Fitting a nanobody to a DUF2577 domain-containing protein

How does a binder grip a surface where oily side chains lie among negative charges? Nonpolar groups favor burial, whereas carboxylates give up their water reluctantly unless they find polar partners. This is the problem posed by a site on a DUF2577 domain-containing protein from Paenibacillaceae. All structures and binding outcomes here are computed, and none has been measured.

Target sequence: MEEWSINMAKMFKERENKAPLEPTTGKVIGLLPNLRLSLGDEIILDDEDIIVSNRIYSLNLVVGDELILFPSANGQAYYVMDKVGG

Starting nanobody: EVQLVESGGGLVEAGGSLRLSCVASGLTGDLLVMAWFRQVPGQEREFVSHIQVAVGSTYYADSVKGRFTISRDNAKNAMYLQMNELKPDDTAVYYCAAEDASARGRIRIRNLSFWGQGTQVTVSS

Predicted structure:
Amino acid sequence: MEEWSINMAKMFKERENKAPLEPTTGKVIGLLPNLRLSLGDEIILDDEDIIVSNRIYSLNLVVGDELILFPSANGQAYYVMDKVGG
Amino acid sequence: EVQLVESGGGLVEAGGSLRLSCVASGLTGDLLVMAWFRQVPGQEREFVSHIQVAVGSTYYADSVKGRFTISRDNAKNAMYLQMNELKPDDTAVYYCAAEDASARGRIRIRNLSFWGQGTQVTVSS
């Protein structure tokens, strides 16, 4: 009962959130001007996939830095806003 | 053209270990990512692990986390998969895959451009 119901609830919850405007992070694996970002274990974005805020150009990025991203509603682009604080 | 050659497969008893190697040749530039996949006949190819060359970050499928370790030797353009605590369920053909740093557009780790021929790993119970 619990295992099956929990799995069904997780499935419905995931479907409800299929197009979220939630921030995510991308790890820098290629530097400006041809910025490349890794999104976990699934996707690597290049400069054609992203829209970079002016803030990013004022940072001294290094490989391994994490940047705050917002996906577009259709997932075709990511807005690159700022470096994760720390 | 980039070519990938796997080695190190074989027959091993459950609980044993194997180390797979993947050597890349024909490079005109750097690699972006190298990965391991495995496939049982009649099933879809399953992601095992990948390493992001520039940053050295590693990722693992949940089914192998804690038992398998991916590593890279930059001087040899080689990638390794240390497989410990092997189980019969790990029996599969293991494939090396990679993507060129010059590739354009979005890269999906499960759909890389270069693939090896595979090496058989068989774990007996």

Residues are numbered sequentially along each chain, without an antibody numbering scheme. In the starting model, the nanobody's CDR3 loop runs along the target strand from Glu42 to Leu45 and reaches the acidic stretch from Asp46 to Asp49. CDR2 lies near the target's Lys27, Ile29 and Ser38. Each step swaps residues in the best design so far.

1. The first swap is S57I in CDR2, where Ser57 hydrogen-bonds to the target's Lys27. With S57I, predicted binding comes out stronger than for the starting design. Ile57 packs against Lys27 in place of the binder's Val55, and framework Phe47 gains contact with the target's Asp41. Lysine has a long hydrocarbon stem, and covering it may be worth more than an exposed hydrogen bond. S57I is kept.

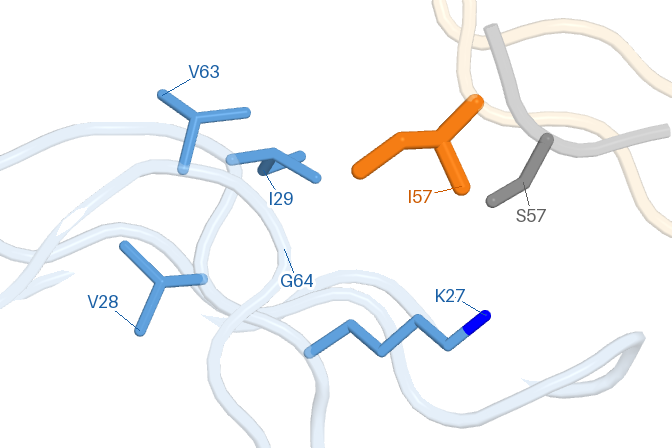
S57I near the target's Lys27, Ile29 and Val63, with the old side chain gray, the new one orange and target residues blue. Throughout, dashed lines are the polar contacts of just the one model drawn; the description keeps to bonds found in a majority of the models.

2. R104K and R106K come together in CDR3. Arg104 forms salt bridges with the target's Asp46, Asp47 and Glu48. Arg106 lies against Ile43, Leu45 and Tyr78, pairs with Asp49 and hydrogen-bonds to the Gly75 and Gln76 backbone. Under this variant, the interaction is expected to be essentially unaffected. The salt bridges disappear, but Lys104 rests on Glu48, and Lys106 retains Ile43, Leu45 and a backbone bond to Asp49. Positive charge may matter more here than exact pairing. The arginines stay.

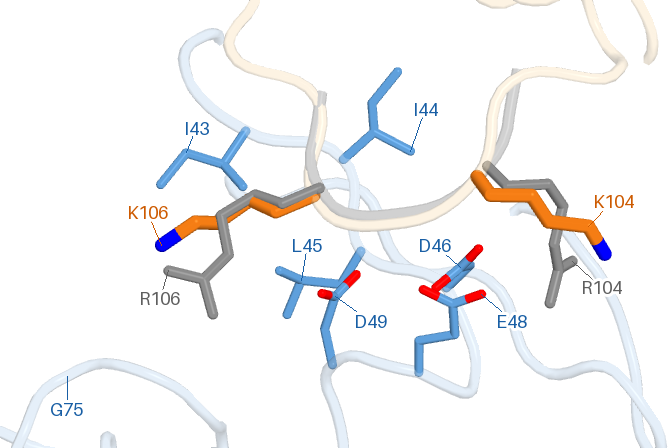
R104K and R106K beside the target's Ile43, Leu45, Asp46, Glu48 and Asp49.

3. This step combines G29V in CDR1 with Q52Y in CDR2. Gly29 has no lasting target contact, and Gln52 rests on the target's Ile29. Assessed computationally, the variant outperforms the best design so far. Val29 makes no steady contact either, while Tyr52 spreads over the target's Ile29, Ser38 and Ile44 and hydrogen-bonds to Ser38. A ring with a hydroxyl plausibly suits this mixed patch, although the swaps' contributions cannot be separated. Both are carried forward.

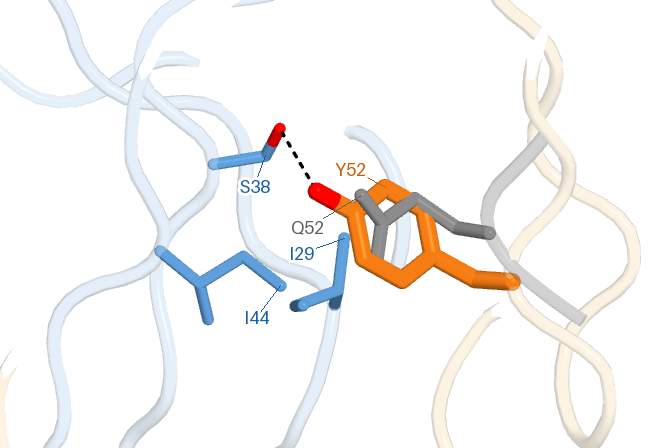
Q52Y with the target's Ile29, Ser38 and Ile44.

4. Y52N shortens the residue covering that patch. It comes with I107L in CDR3, where Ile107 meets the target's Ile44 through both side-chain packing and backbone hydrogen bonding. Were the binder to take on both, the predicted result would be a large loss of binding. No reliable bound arrangement emerges. Both swaps alter the cover over Ile44, which may explain the loss, but this step cannot apportion it. Neither is kept.

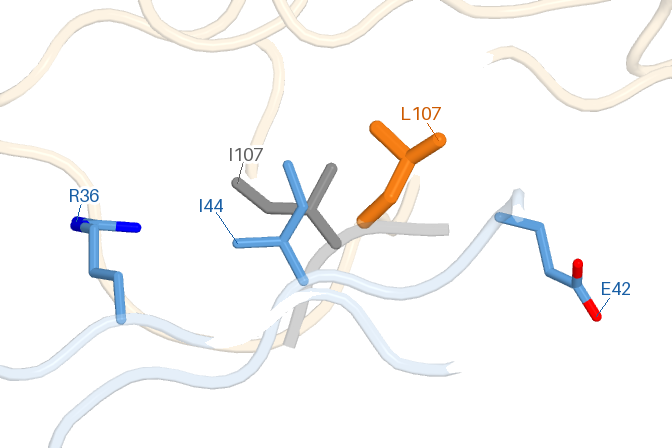
I107L near the target's Arg36, Glu42 and Ile44.

5. S102R changes a CDR3 serine that has no steady contact with the target. With S102R, modelled binding comes out stronger than for the best design so far. Arg102 finds no regular partner either, so the contacts do not explain the gain. Longer-range attraction to the acidic surface is one possibility. The swap is kept.

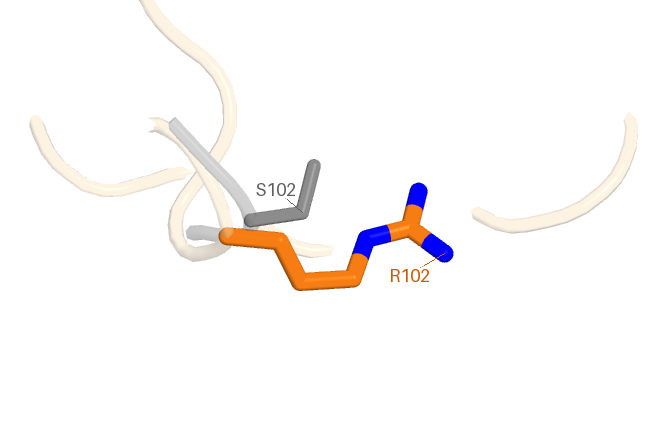
S102R, with no target residue close enough to be drawn.

6. I57V trims the residue lying on the target's Lys27, while R110Q neutralizes a CDR3 arginine that pairs with the target's Asp41 and Glu42. Under this variant, the interaction is predicted to be strongly disfavored. The binder cannot be placed with confidence. Reduced packing, lost charge or both could be responsible, and both swaps are dropped.

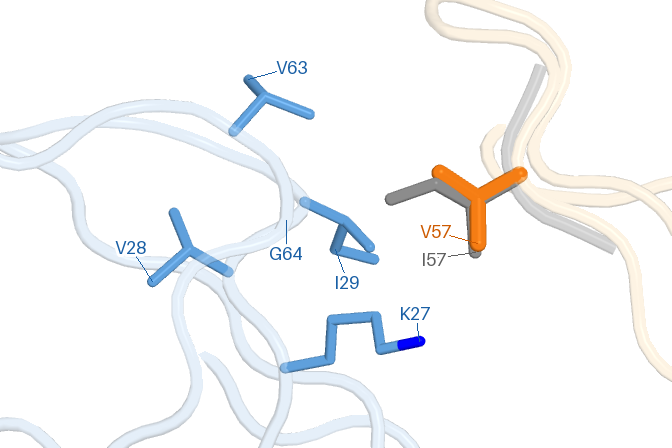
I57V near the target's Lys27, Ile29 and Val63, with the variant laid onto the earlier design's pose.

7. G105P replaces a CDR3 glycine whose backbone hydrogen-bonds to the target's Asp46. Assessed in the model, the binder falls far short of the best design so far. Pro105 holds no steady contact, and the binder's His50 loses touch with the target's Asp41. Proline lacks an amide hydrogen and restricts the backbone, either of which could upset a loop shaped around glycine. Gly105 stays.

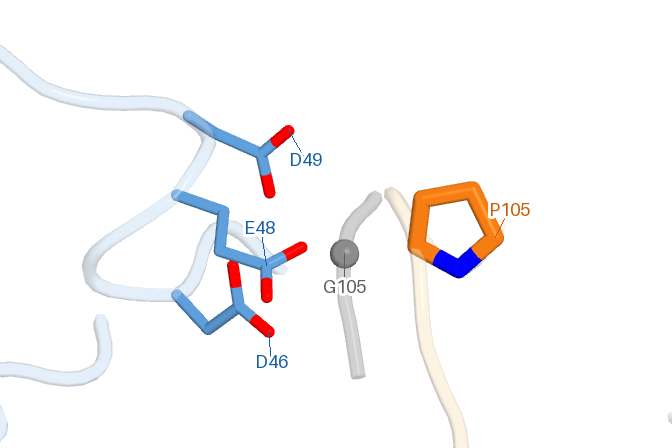
G105P beside the target's Asp46, Glu48 and Asp49.

8. I109A shrinks a CDR3 residue that packs against the target's Asp41, Glu42 and Ile44 and bonds backbone to backbone with Glu42. Were the binder to adopt it, a large loss of binding would be expected. The model yields no dependable complex. Alanine can still make backbone bonds, so the missing nonpolar bulk is the likely cause. Ile109 is retained.

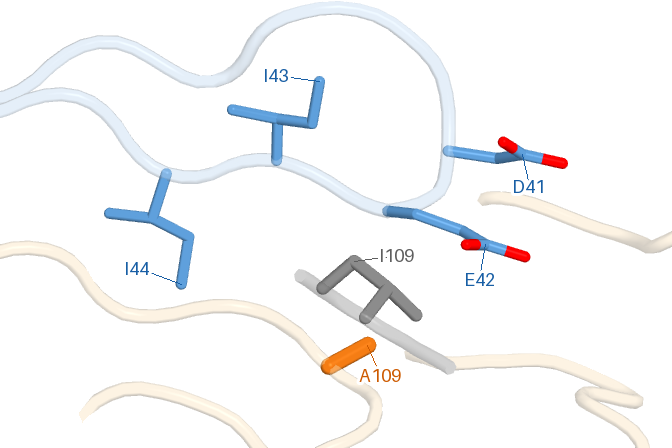
I109A against the target strand from Asp41 to Ile44.

9. L32E is paired with G105R. Leu32, in CDR1, lies against the target's Arg36 and Ile44, while Gly105 bonds to Asp46. With these swaps, predicted binding comes out far weaker than for the best design so far. No convincing pose is found, although each new charge might seem to complement a nearby target residue. Glutamate may be costly to bury against Ile44, and arginine may not fit in glycine's place. Neither is adopted.

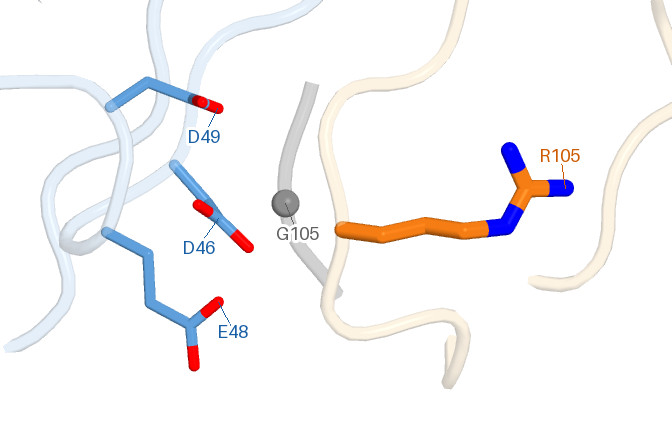
G105R near the target's Asp46, Glu48 and Asp49.

10. R106Y puts a ring where Arg106 packs on the target's Ile43 and Leu45, pairs with Asp49 and reaches the Gly75 and Gln76 backbone. Under R106Y, the computed interaction is disfavored. Tyr106 keeps the packing and its backbone bond to Asp49 but loses the side-chain polar links, and the binder's Arg110 lets go of Asp41. Lysine lost those same links at position 106 in step 2 without evident cost, which suggests that the charge itself matters. Arg106 stays.

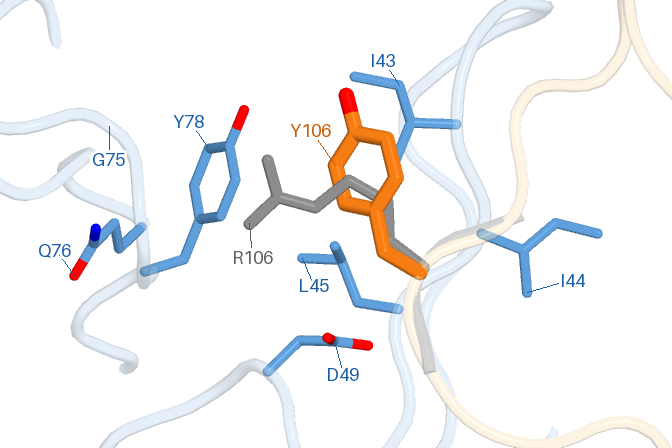
R106Y among the target's Ile43, Leu45, Asp49, Gly75 and Gln76.

11. I57W enlarges the CDR2 side chain resting on the target's Lys27. Assessed by prediction, this binder greatly underperforms the best design so far. Trp57 reaches the target's Lys27, Ile29, Val63 and Gly64, but the binder's Phe47 and Arg110 both lose Asp41. The large ring may shift the binder, showing how broader local contact can come at a price elsewhere. Ile57 is retained.

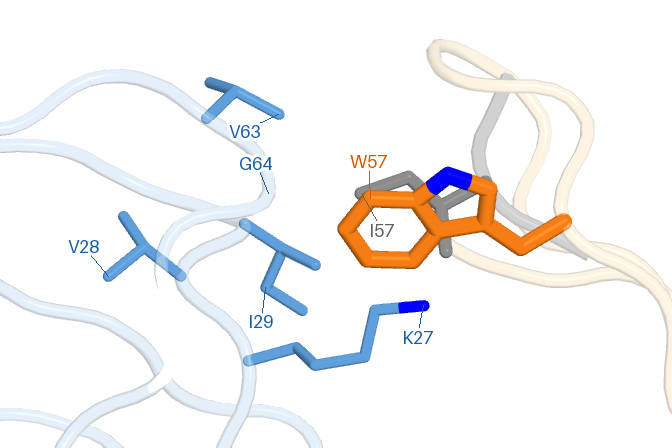
I57W with the target's Lys27, Ile29, Val63 and Gly64.

12. I107L now appears alone, changing the branching of the residue that packs and backbone-bonds with the target's Ile44. Were the binder to take it on, the modelled result would be a large loss of binding. Leu107 preserves both interactions, yet the binder's Arg110 loses its links to Asp41 and Glu42. Isoleucine branches next to the backbone and favors extended strands, so it may hold this part of CDR3 in register. This swap could alone account for step 4, though that does not clear Y52N. Ile107 stays.

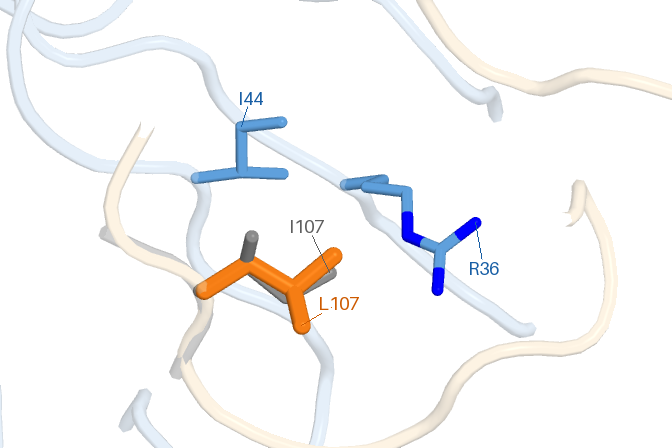
I107L beside the target's Arg36 and Ile44.

13. Y59R and R110S add a positive charge to CDR2 and remove one from CDR3. Tyr59 lies on the target's Ser38 and Gly40, and Arg110 pairs with Asp41 and Glu42. With both swaps, binding is predicted to be much weaker than for the best design so far. Arg59 hydrogen-bonds to the Glu42 backbone, Ser110 has no stable partner, and the binder's Phe47, His50 and Ile57 lose their contacts. The relocated charge apparently cannot replace the original ring and salt bridges, and the pair is discarded.

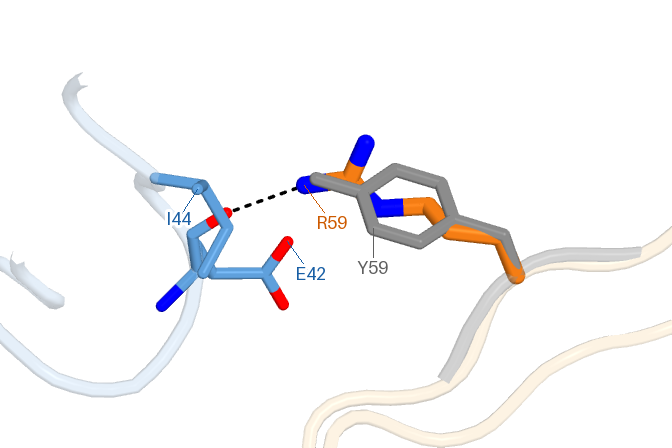
Y59R near the target's Glu42 and Ile44, with the old binder laid onto the new pose.

14. R104K joins G105R where Arg104 pairs with the target's Asp46, Asp47 and Glu48 and Gly105 bonds to Asp46. Under this variant, the interaction is expected to be heavily disfavored. Both new side chains only graze the acidic stretch, and the binder's Arg106 loses its backbone bond to Asp49. Lys104 was tolerated in step 2, in a different background, so suspicion falls mainly on Arg105. Neither swap is kept.

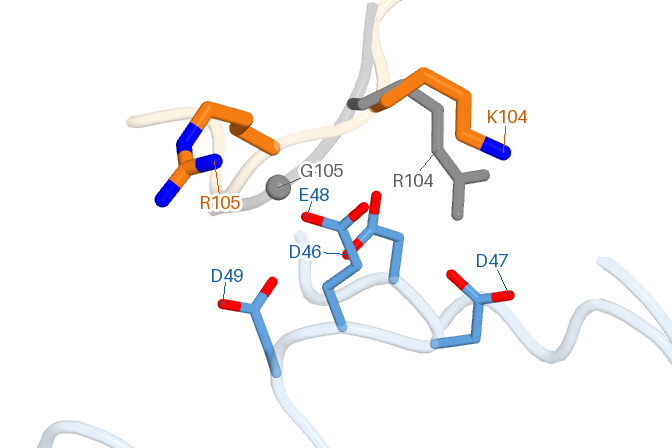
R104K and G105R along the target's Asp46, Asp47, Glu48 and Asp49.

15. G105N and I107F change the CDR3 residues that meet the target's Asp46 and Ile44, respectively. Assessed in the model, the binder performs far below the best design so far. Its position on the target is unresolved. Both positions have already proved sensitive to single swaps, so either added bulk could be disruptive. The pair is set aside.

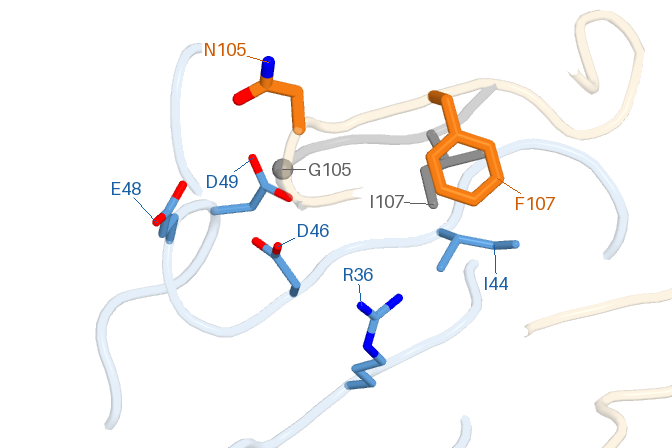
G105N and I107F near the target's Arg36, Ile44, Asp46 and Asp49.

16. G105Y places an aromatic side chain on the glycine that bonds to the target's Asp46. Were the binder to carry it, the prediction would be a large loss of binding. Tyr105 merely brushes the target's Ile44, Asp46 and Asp49, the backbone bond is gone, and new packing by the binder's Val33, Ile57 and Arg106 does not compensate. Every replacement tried at 105 fares badly, alone or paired, suggesting that the loop needs glycine's small size or backbone freedom. Gly105 stays.

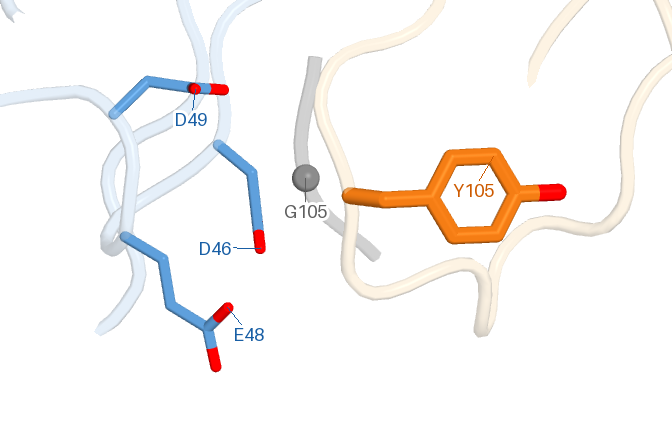
G105Y beside the target's Asp46, Glu48 and Asp49.

The best design overall is the one from step 5, carrying G29V, Q52Y, S57I and S102R. It is predicted to bind far better than the starting nanobody, and its interface is modelled with confidence.

Final nanobody: EVQLVESGGGLVEAGGSLRLSCVASGLTVDLLVMAWFRQVPGQEREFVSHIYVAVGITYYADSVKGRFTISRDNAKNAMYLQMNELKPDDTAVYYCAAEDARARGRIRIRNLSFWGQGTQVTVSS

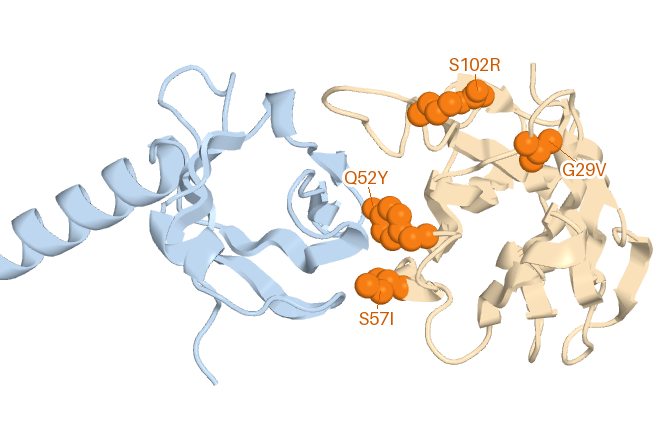
The final complex, with the target pale blue, the binder pale orange and side chains that differ from the start shown as orange spheres.

For this target, the predictions favor a CDR3 that pairs with the strand at Glu42 and Ile44, with isoleucines at binder positions 107 and 109 covering Ile44 and glycine at 105 beside Asp46. They favor positive side chains at 104 and 106, facing Asp46 to Asp49, where lysine serves about as well as arginine. Arginine at 102 also helps, without direct contact. Arg110 appears valuable opposite the target's Asp41 and Glu42, though it is never changed alone.

Outside CDR3, the models favor a medium-sized nonpolar residue at 57 against the target's Lys27. On evidence from paired swaps only, they also favor tyrosines at 52 and 59 around the target's Ser38 and leucine at 32 against Ile44. They argue against adding a side chain at 105, reshaping 107, shrinking 109, putting a neutral ring at 106 or overfilling 57.